Q: What surface of the target does the binder cover?

A: Mainly a helical stretch and the neighbouring strands of a Dabb family protein from Bacillota. Structures and binding effects here are all computed predictions, not measurements.

Q: The target sequence is: MKIESEVTMTHIVFFKLKESTPENQDQLAAILNKMQGKIDLVHEMEVGKDFLHSDRSFDVALIVRLDKENLDAYQNNALHCACKKEFAPLVDYSKTVDFE

The 89-residue starting minibinder is: SSSAAVMNRLMGLTKGDLAVLGSFMASKYPSKVKDEIDATGDELLATNDPKEQARLMRKLRNLVMQIVKENGLSAEEVEADVEKVKNLH

Computed backbone of the complex, before any changes:
């Protein structure tokens, strides 16, 4: 229950893998899912693997819902950083959208 | 010098960015210290003791500098790696 006027936001990350294989998509998704239900400031988390594999496709999406004031704390969260340590070698680049 | 510029850049990183950078660079470049970098980063992220954090940060920066020196990396190459790590979310 939200008693105060907190602003909920959605943080979306699209990941492009260095090598876009099903095995690497599974690996990235597994690493991201280590955060599932483990970060108290996160309201919801969804991890999706792309199935279309078009020229315009990314490989994995991460969707996180949290209070806007907590985005910096999420980005610096120890479990989040540990996951980044694991997946950084697999990822070519990522792009984000952040919205209310 | 190039080494001084790199160390100055590493001094400005958060513990999270430094831990990620260490593991990223140890995977990207030939390195004898990958296991030690990974373990040091894990320990850094697990501790809440400021003195231990400071010690581990110094250790991790020195290990990263070892990769830099062993591979002859320029300050520009290190900056590119730093920016890549900081842009991962």
């Amino acid at each position: 229950m939200k008693i105060e006027s907190e602003v909920t936001m959605t943080h979306i990350v699209f990941f492009k893998l260095k090598e876009s294989t099903p095995e690497n998509q599974d690996q990235l998704a597994a690493i991201l899912n280590k955060m599932q239900g483990k970060i108290d400031l996160v309201h919801e988390m969804e991890v999706g693997k792309d199935f279309l594999h078009s020229d315009r496709s990314f490989d994995v999406a991460l969707i996180v819902r949290l209070d806007k004031e907590n985005l910096d704390a999420y980005q610096n969260n120890a479990l989040h950083c540990a996951c980044k340590k694991e997946f950084a070698p697999l990822v070519d680049y990522s792009k984000t959208v952040d919205f209310e | 010098s190039s080494s001084a510029a790199v160390m100055n850049r590493l001094m400005g990183l958060t513990k999270g960015d430094l831990a990620v950078l260490g593991s990223f660079m140890a995977s990207k470049y030939p390195s004898k210290v990958k296991d030690e970098i990974d373990a040091t980063g894990d320990e850094l992220l697990a501790t809440n003791d400021p003195k231990e954090q400071a010690r581990l940060m110094r250790k991790l920066r020195n290990l990263v500098m070892q990769i830099v020196k062993e591979n002859g990396l320029s300050a520009e190459e290190v900056e590119a790696d730093v920016e890549k790590v900081k842009n991962l979310h």

How do they meet?

A: The binder's second and third helices lie against target residues C81 to P89, with binder D38 and D42 forming salt bridges to target K85. Its fifth helix and tail reach the strands. Each variant is compared with the reference, the best design so far. Edits are always in the binder, and the residues they contact are the target's.

Q: Is the L88M/H89F variant a stronger or weaker binder than the starting reference?

A: Stronger, by prediction, and it becomes the reference. In the tail, M88 adds contact with target F87. Binder H89 lay against H11, V13 and T96, whereas F89 nestles among F15, L32, M35, L62 and F87. Burying a ring in that greasy pocket plausibly helps, though neither edit is isolated.

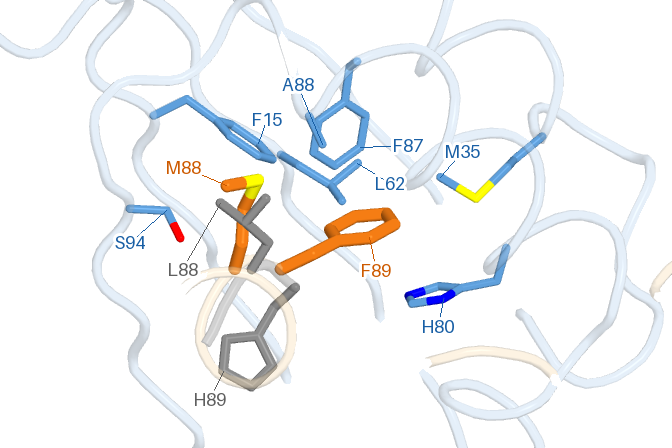
H89F and L88M near target F15, L62 and F87, with old side chains gray, new ones orange and target residues blue. Here and below, any dashes link polar atoms that lie close in one sampled model; only those that persist from model to model count as bonds in the text.

Q: Is V20D/L45M/K86L predicted to improve on the reference?

A: No, it is a large step backward, with no reliable pose. Binder V20, in the second helix, rested on K84 and K85, L45 touched C81 and A82, and K86 only grazed the target. Burying a charge at position 20 may be costly, but the three effects cannot be separated.

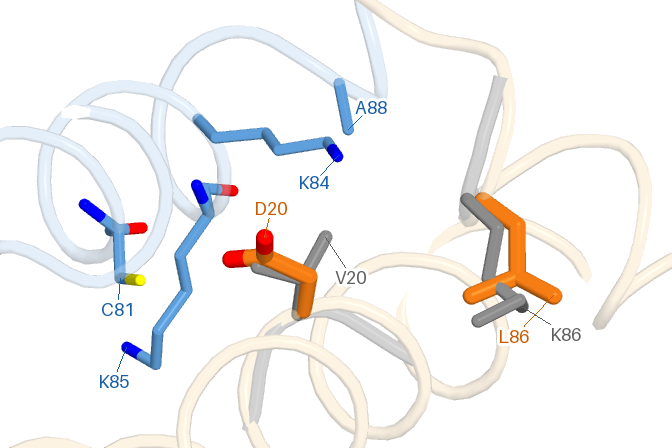
V20D and K86L laid onto the earlier pose, near target C81, K84, K85 and A88.

Q: Could A80K/F89N cost the binder some of its grip?

A: Yes, the predicted grip loosens. Binder position 80, in the fifth helix, has no lasting contact either way. N89 gives up the pocket and merely brushes H11, H80 and their neighbours, which is the likelier cause.

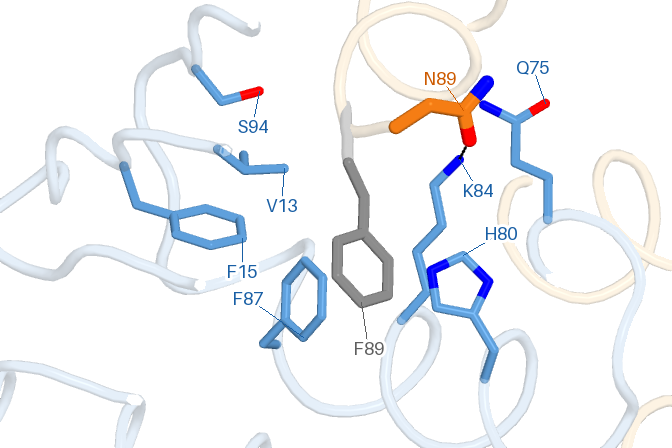
F89N near target F15, Q75, H80 and F87.

Q: Does S23T disrupt association with the target?

A: No, modelled association is promoted, and this becomes the reference. In the second helix, binder S23 hydrogen-bonded to K85. Threonine loses that bond but touches both K85 and P89, so its extra methyl group seems to be worth more.

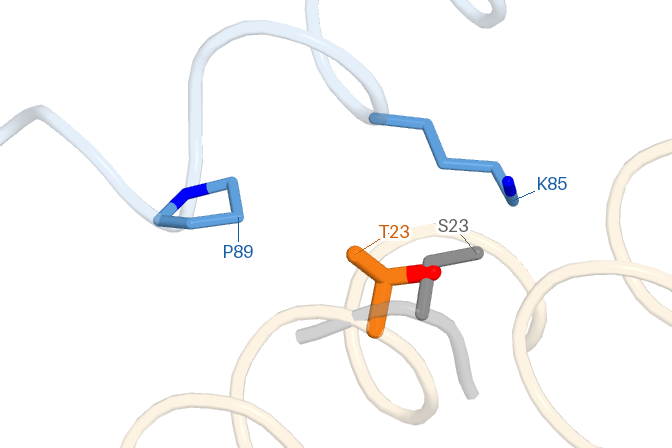
S23T beside target K85 and P89.

Q: Is binding diminished in the D17S variant?

A: Yes, it is predicted to be. Neither side chain at this second-helix position holds a steady contact, so contacts do not explain the loss. Longer-range attraction between aspartate and the target's lysines is one possibility.

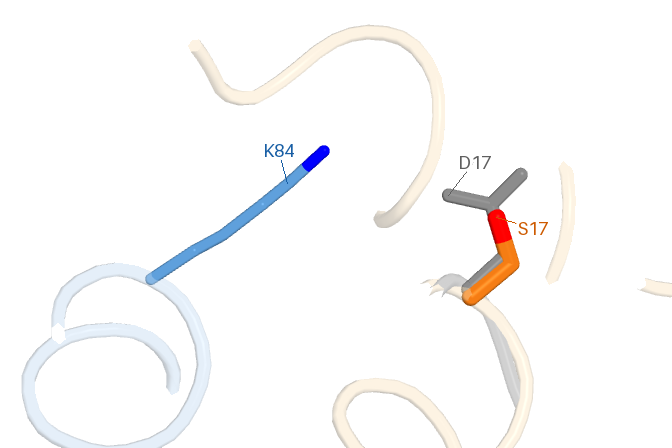
D17S near target K84.

Q: What would you expect from V20Q?

A: Expect much weaker binding. Glutamine still lies on K84 and K85, but binder V85 and M88 lose their backbone hydrogen bonds to target K84. A new salt bridge from binder D17 does not compensate. The longer, polar side chain may shift how the binder sits.

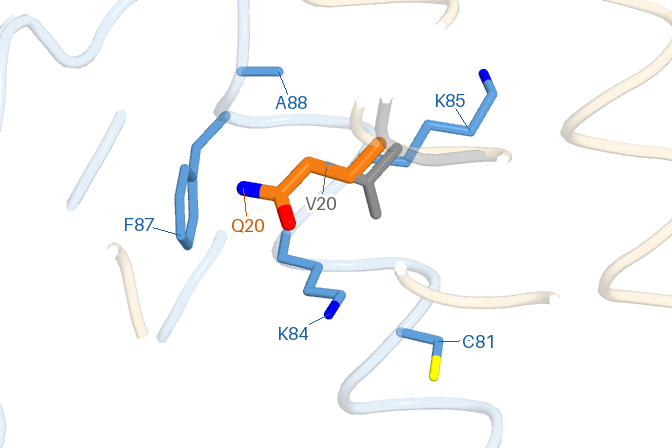
V20Q near target C81, K84, K85 and A88.

Q: Does F24L/D38E/G41D bind more strongly or more weakly than the reference?

A: Far more weakly, the predictions say. Binder L24 hardly reaches A88, where phenylalanine rested. In the third helix, E38 loses aspartate's salt bridge and backbone hydrogen bond with K85, while D41 presses against that lysine. Extra negative charge alone appears insufficient, though no single edit can be blamed.

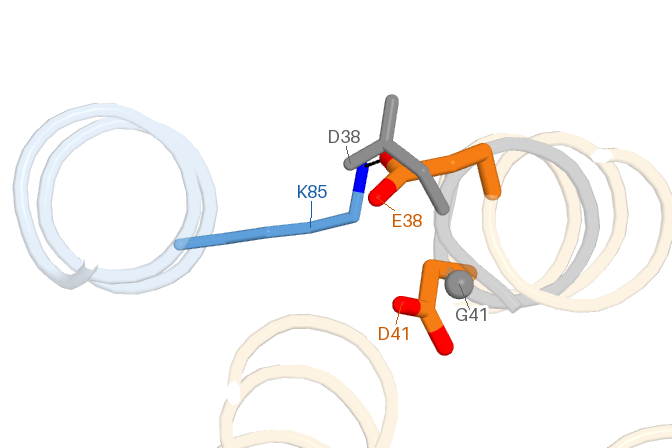
D38E and G41D beside target K85.

Q: Is F89T an improvement?

A: No, it is a predicted step backward. Threonine hydrogen-bonds to H80 and still touches F15, L62 and F87, but loses L32, M35 and K84. It probably fills the pocket too little to replace the ring.

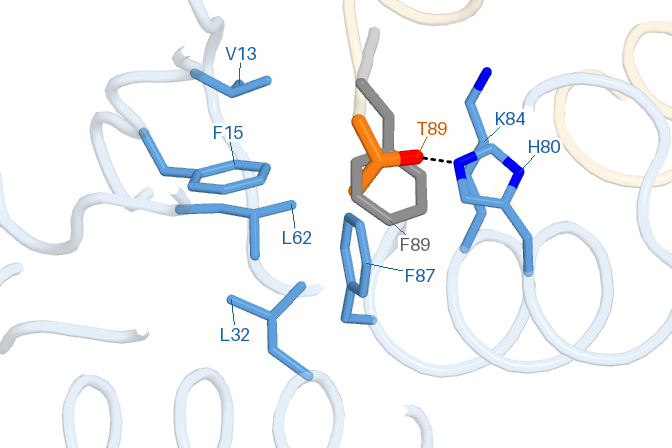
F89T near target F15, L32, L62, H80 and F87.

Q: Could D38K/V85P weaken the binder's hold?

A: Yes, the computed hold loosens greatly. Binder K38 keeps the backbone hydrogen bond to K85 but replaces a salt bridge with a like charge. Binder P85 retains its backbone bond to K84, yet proline may strain the fifth helix, and nearby M88 loses contact with A88. Either edit could be responsible.

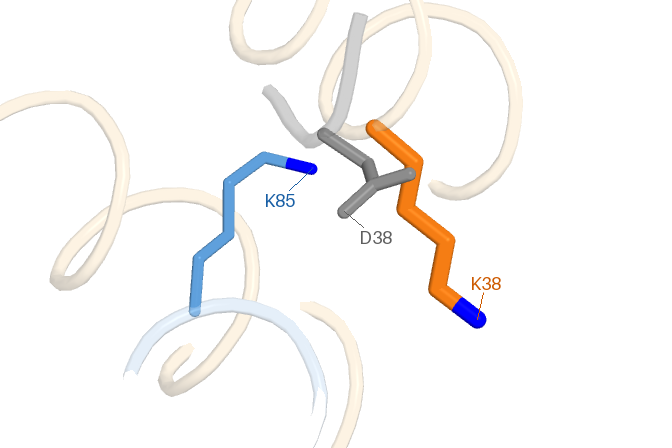
D38K beside target K85.

Q: Does N8R/M88F/F89N disrupt association?

A: Yes, in the model it does. Binder position 8, in the first helix, makes no steady contact before or after. F88 touches the same hydrophobic patch as methionine but loses a backbone bond to K84. N89 forms backbone bonds to H11 and H80 while vacating the pocket, which may again be the main cost.

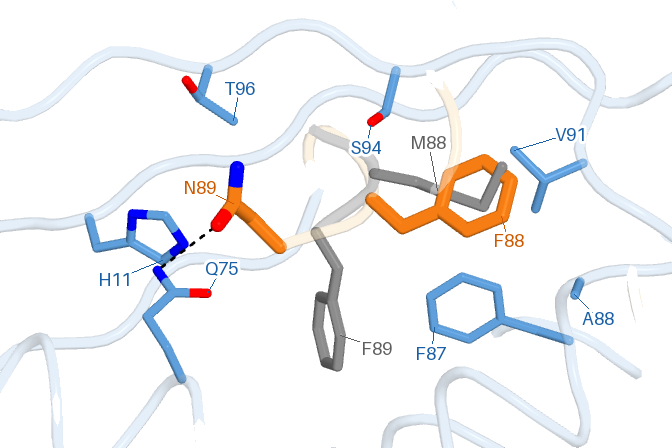
F89N and M88F near target H11, F87, A88 and V91.

Q: Is binding diminished with A19I/K28G/F89D?

A: No, predicted binding is enhanced, and this becomes the reference. In the second helix, I19 settles onto K85, which alanine only skimmed. G28 removes a positive charge near target K18, and binder S27 gains a hydrogen bond to that lysine. D89 leaves the pocket but hydrogen-bonds to Q75 and makes backbone bonds with Y74 and H80. Polar contacts may substitute for the ring, or the other edits may outweigh its loss.

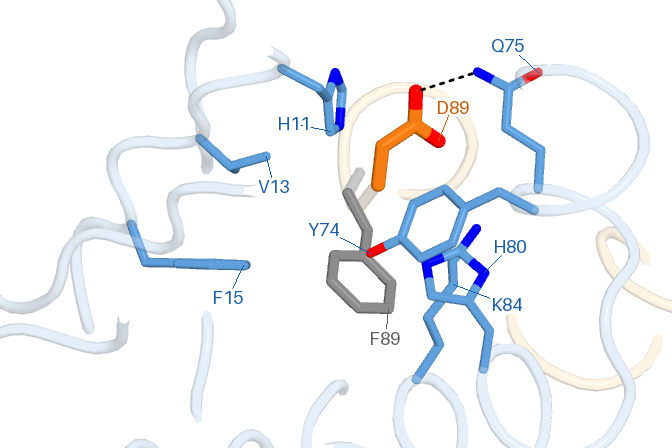
F89D near target H11, Y74, Q75 and H80.

Q: What should happen with T23F/G41A?

A: Expect far weaker binding, as no dependable pose emerges. Binder T23 fitted against K85 and P89, and G41 lay just within reach of K85. Both edits add bulk around that lysine, so crowding is a reasonable guess.

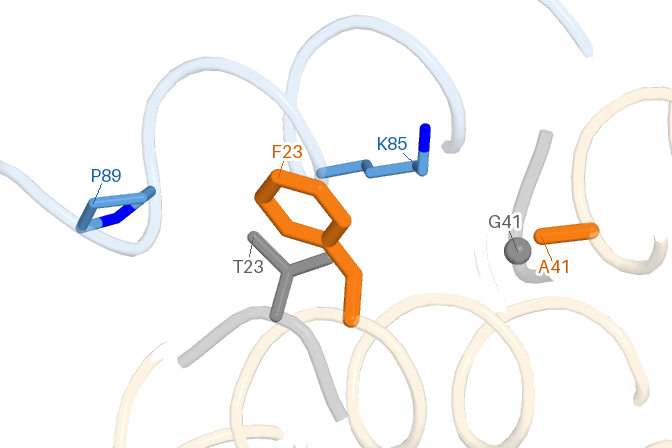
T23F and G41A near target K85 and P89.

Q: Is G16F/T23Q/D89V stronger or weaker than the reference?

A: Much weaker, as modelled. Binder F16, in the second helix, gains contact with N76 and C81, and Q23 keeps threonine's partners. V89 touches Q75 and K84 but loses aspartate's hydrogen bonds, and the bonds to target K18 and D92 also disappear. Those losses may outweigh the added contact.

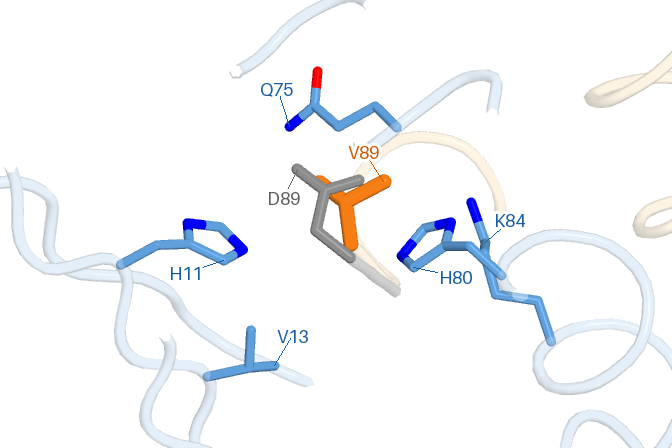
D89V near target H11, Q75, H80 and K84.

Q: Would V20I improve on the reference?

A: No, it is predicted to be a large setback. Isoleucine keeps valine's contact with K84 and adds K85, so the contacts show no obvious defect. Together with the glutamine result, this suggests little room for anything longer than valine.

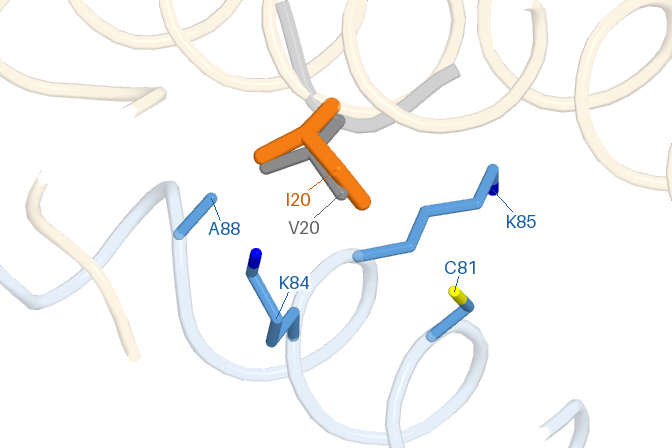
V20I near target C81, K84, K85 and A88.

Q: Could M88Y cost the binder any grip?

A: Yes, the modelled grip loosens. Tyrosine keeps methionine's partners, adds K84 and Y93, and hydrogen-bonds to the backbone of V91 and D92. However, the binder's own K84 loses its bond to the D92 backbone, so the ring may displace a useful interaction.

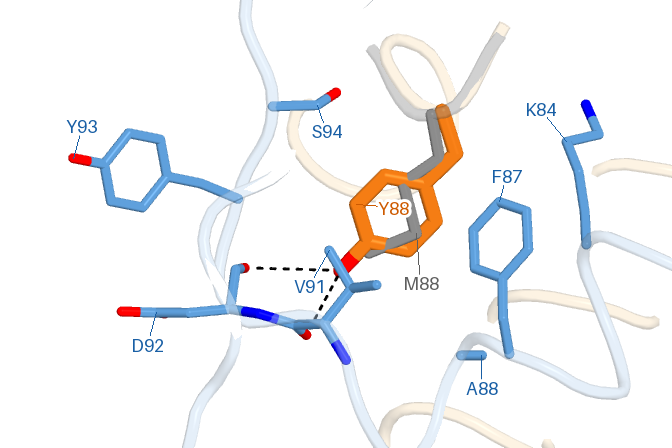
M88Y near target F87, V91, D92 and Y93.

Q: Does I19P/D89N disrupt association?

A: Yes, severely, by prediction. Binder P19 loses isoleucine's contact with K85 and may distort the second helix. N89 loses aspartate's hydrogen bonds and only grazes K84, S94 and T96. The bond to the target's D92 backbone also goes.

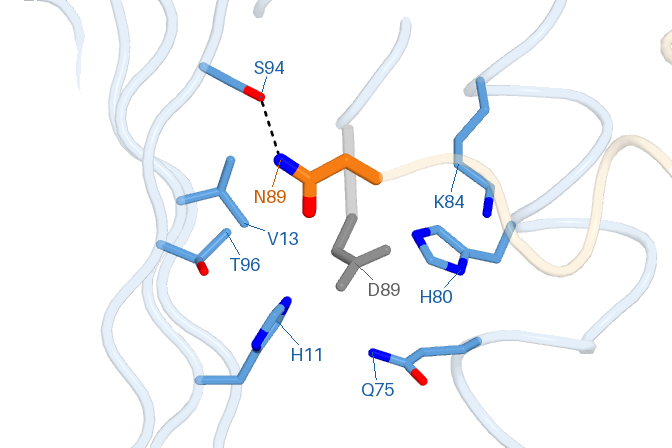
D89N near target H11, Q75, H80 and S94.

Q: Which design is best overall?

A: The one carrying A19I/S23T/K28G/L88M/H89D. It is predicted to bind far better than the start, with a confidently modelled interface.

Its sequence is: SSSAAVMNRLMGLTKGDLIVLGTFMASGYPSKVKDEIDATGDELLATNDPKEQARLMRKLRNLVMQIVKENGLSAEEVEADVEKVKNMD

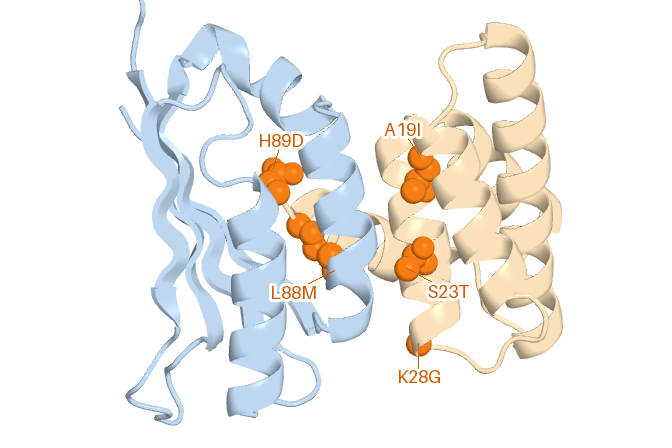
The final complex, with the target pale blue, the binder pale orange and side chains that differ from the start as orange spheres.

Q: What does this target want from a binder?

A: The predictions favor a close fit around target K84, K85, A88 and P89. The clearest preferences are valine at binder position 20 and threonine at 23. The best design also has hydrophobic I19, F24 and L45 against this stretch, and aspartates at 38 and 42 facing K85. Binder D17 is worth keeping despite lacking steady contact.

Near the strands, binder K84 pairs with target D92, N87 makes a backbone bond with S94, and flexible M88 covers F87, A88 and V91. Position 89 appears to have two options, a phenylalanine filling the pocket or an aspartate bonding near Q75, the latter seen only alongside I19 and G28.

The predictions discourage longer side chains at binder position 20, tyrosine at 88 and threonine at 89. On evidence from combined edits only, they also discourage bulk or positive charge beside target K85, prolines in the contacting helices, and asparagine or valine at binder position 89.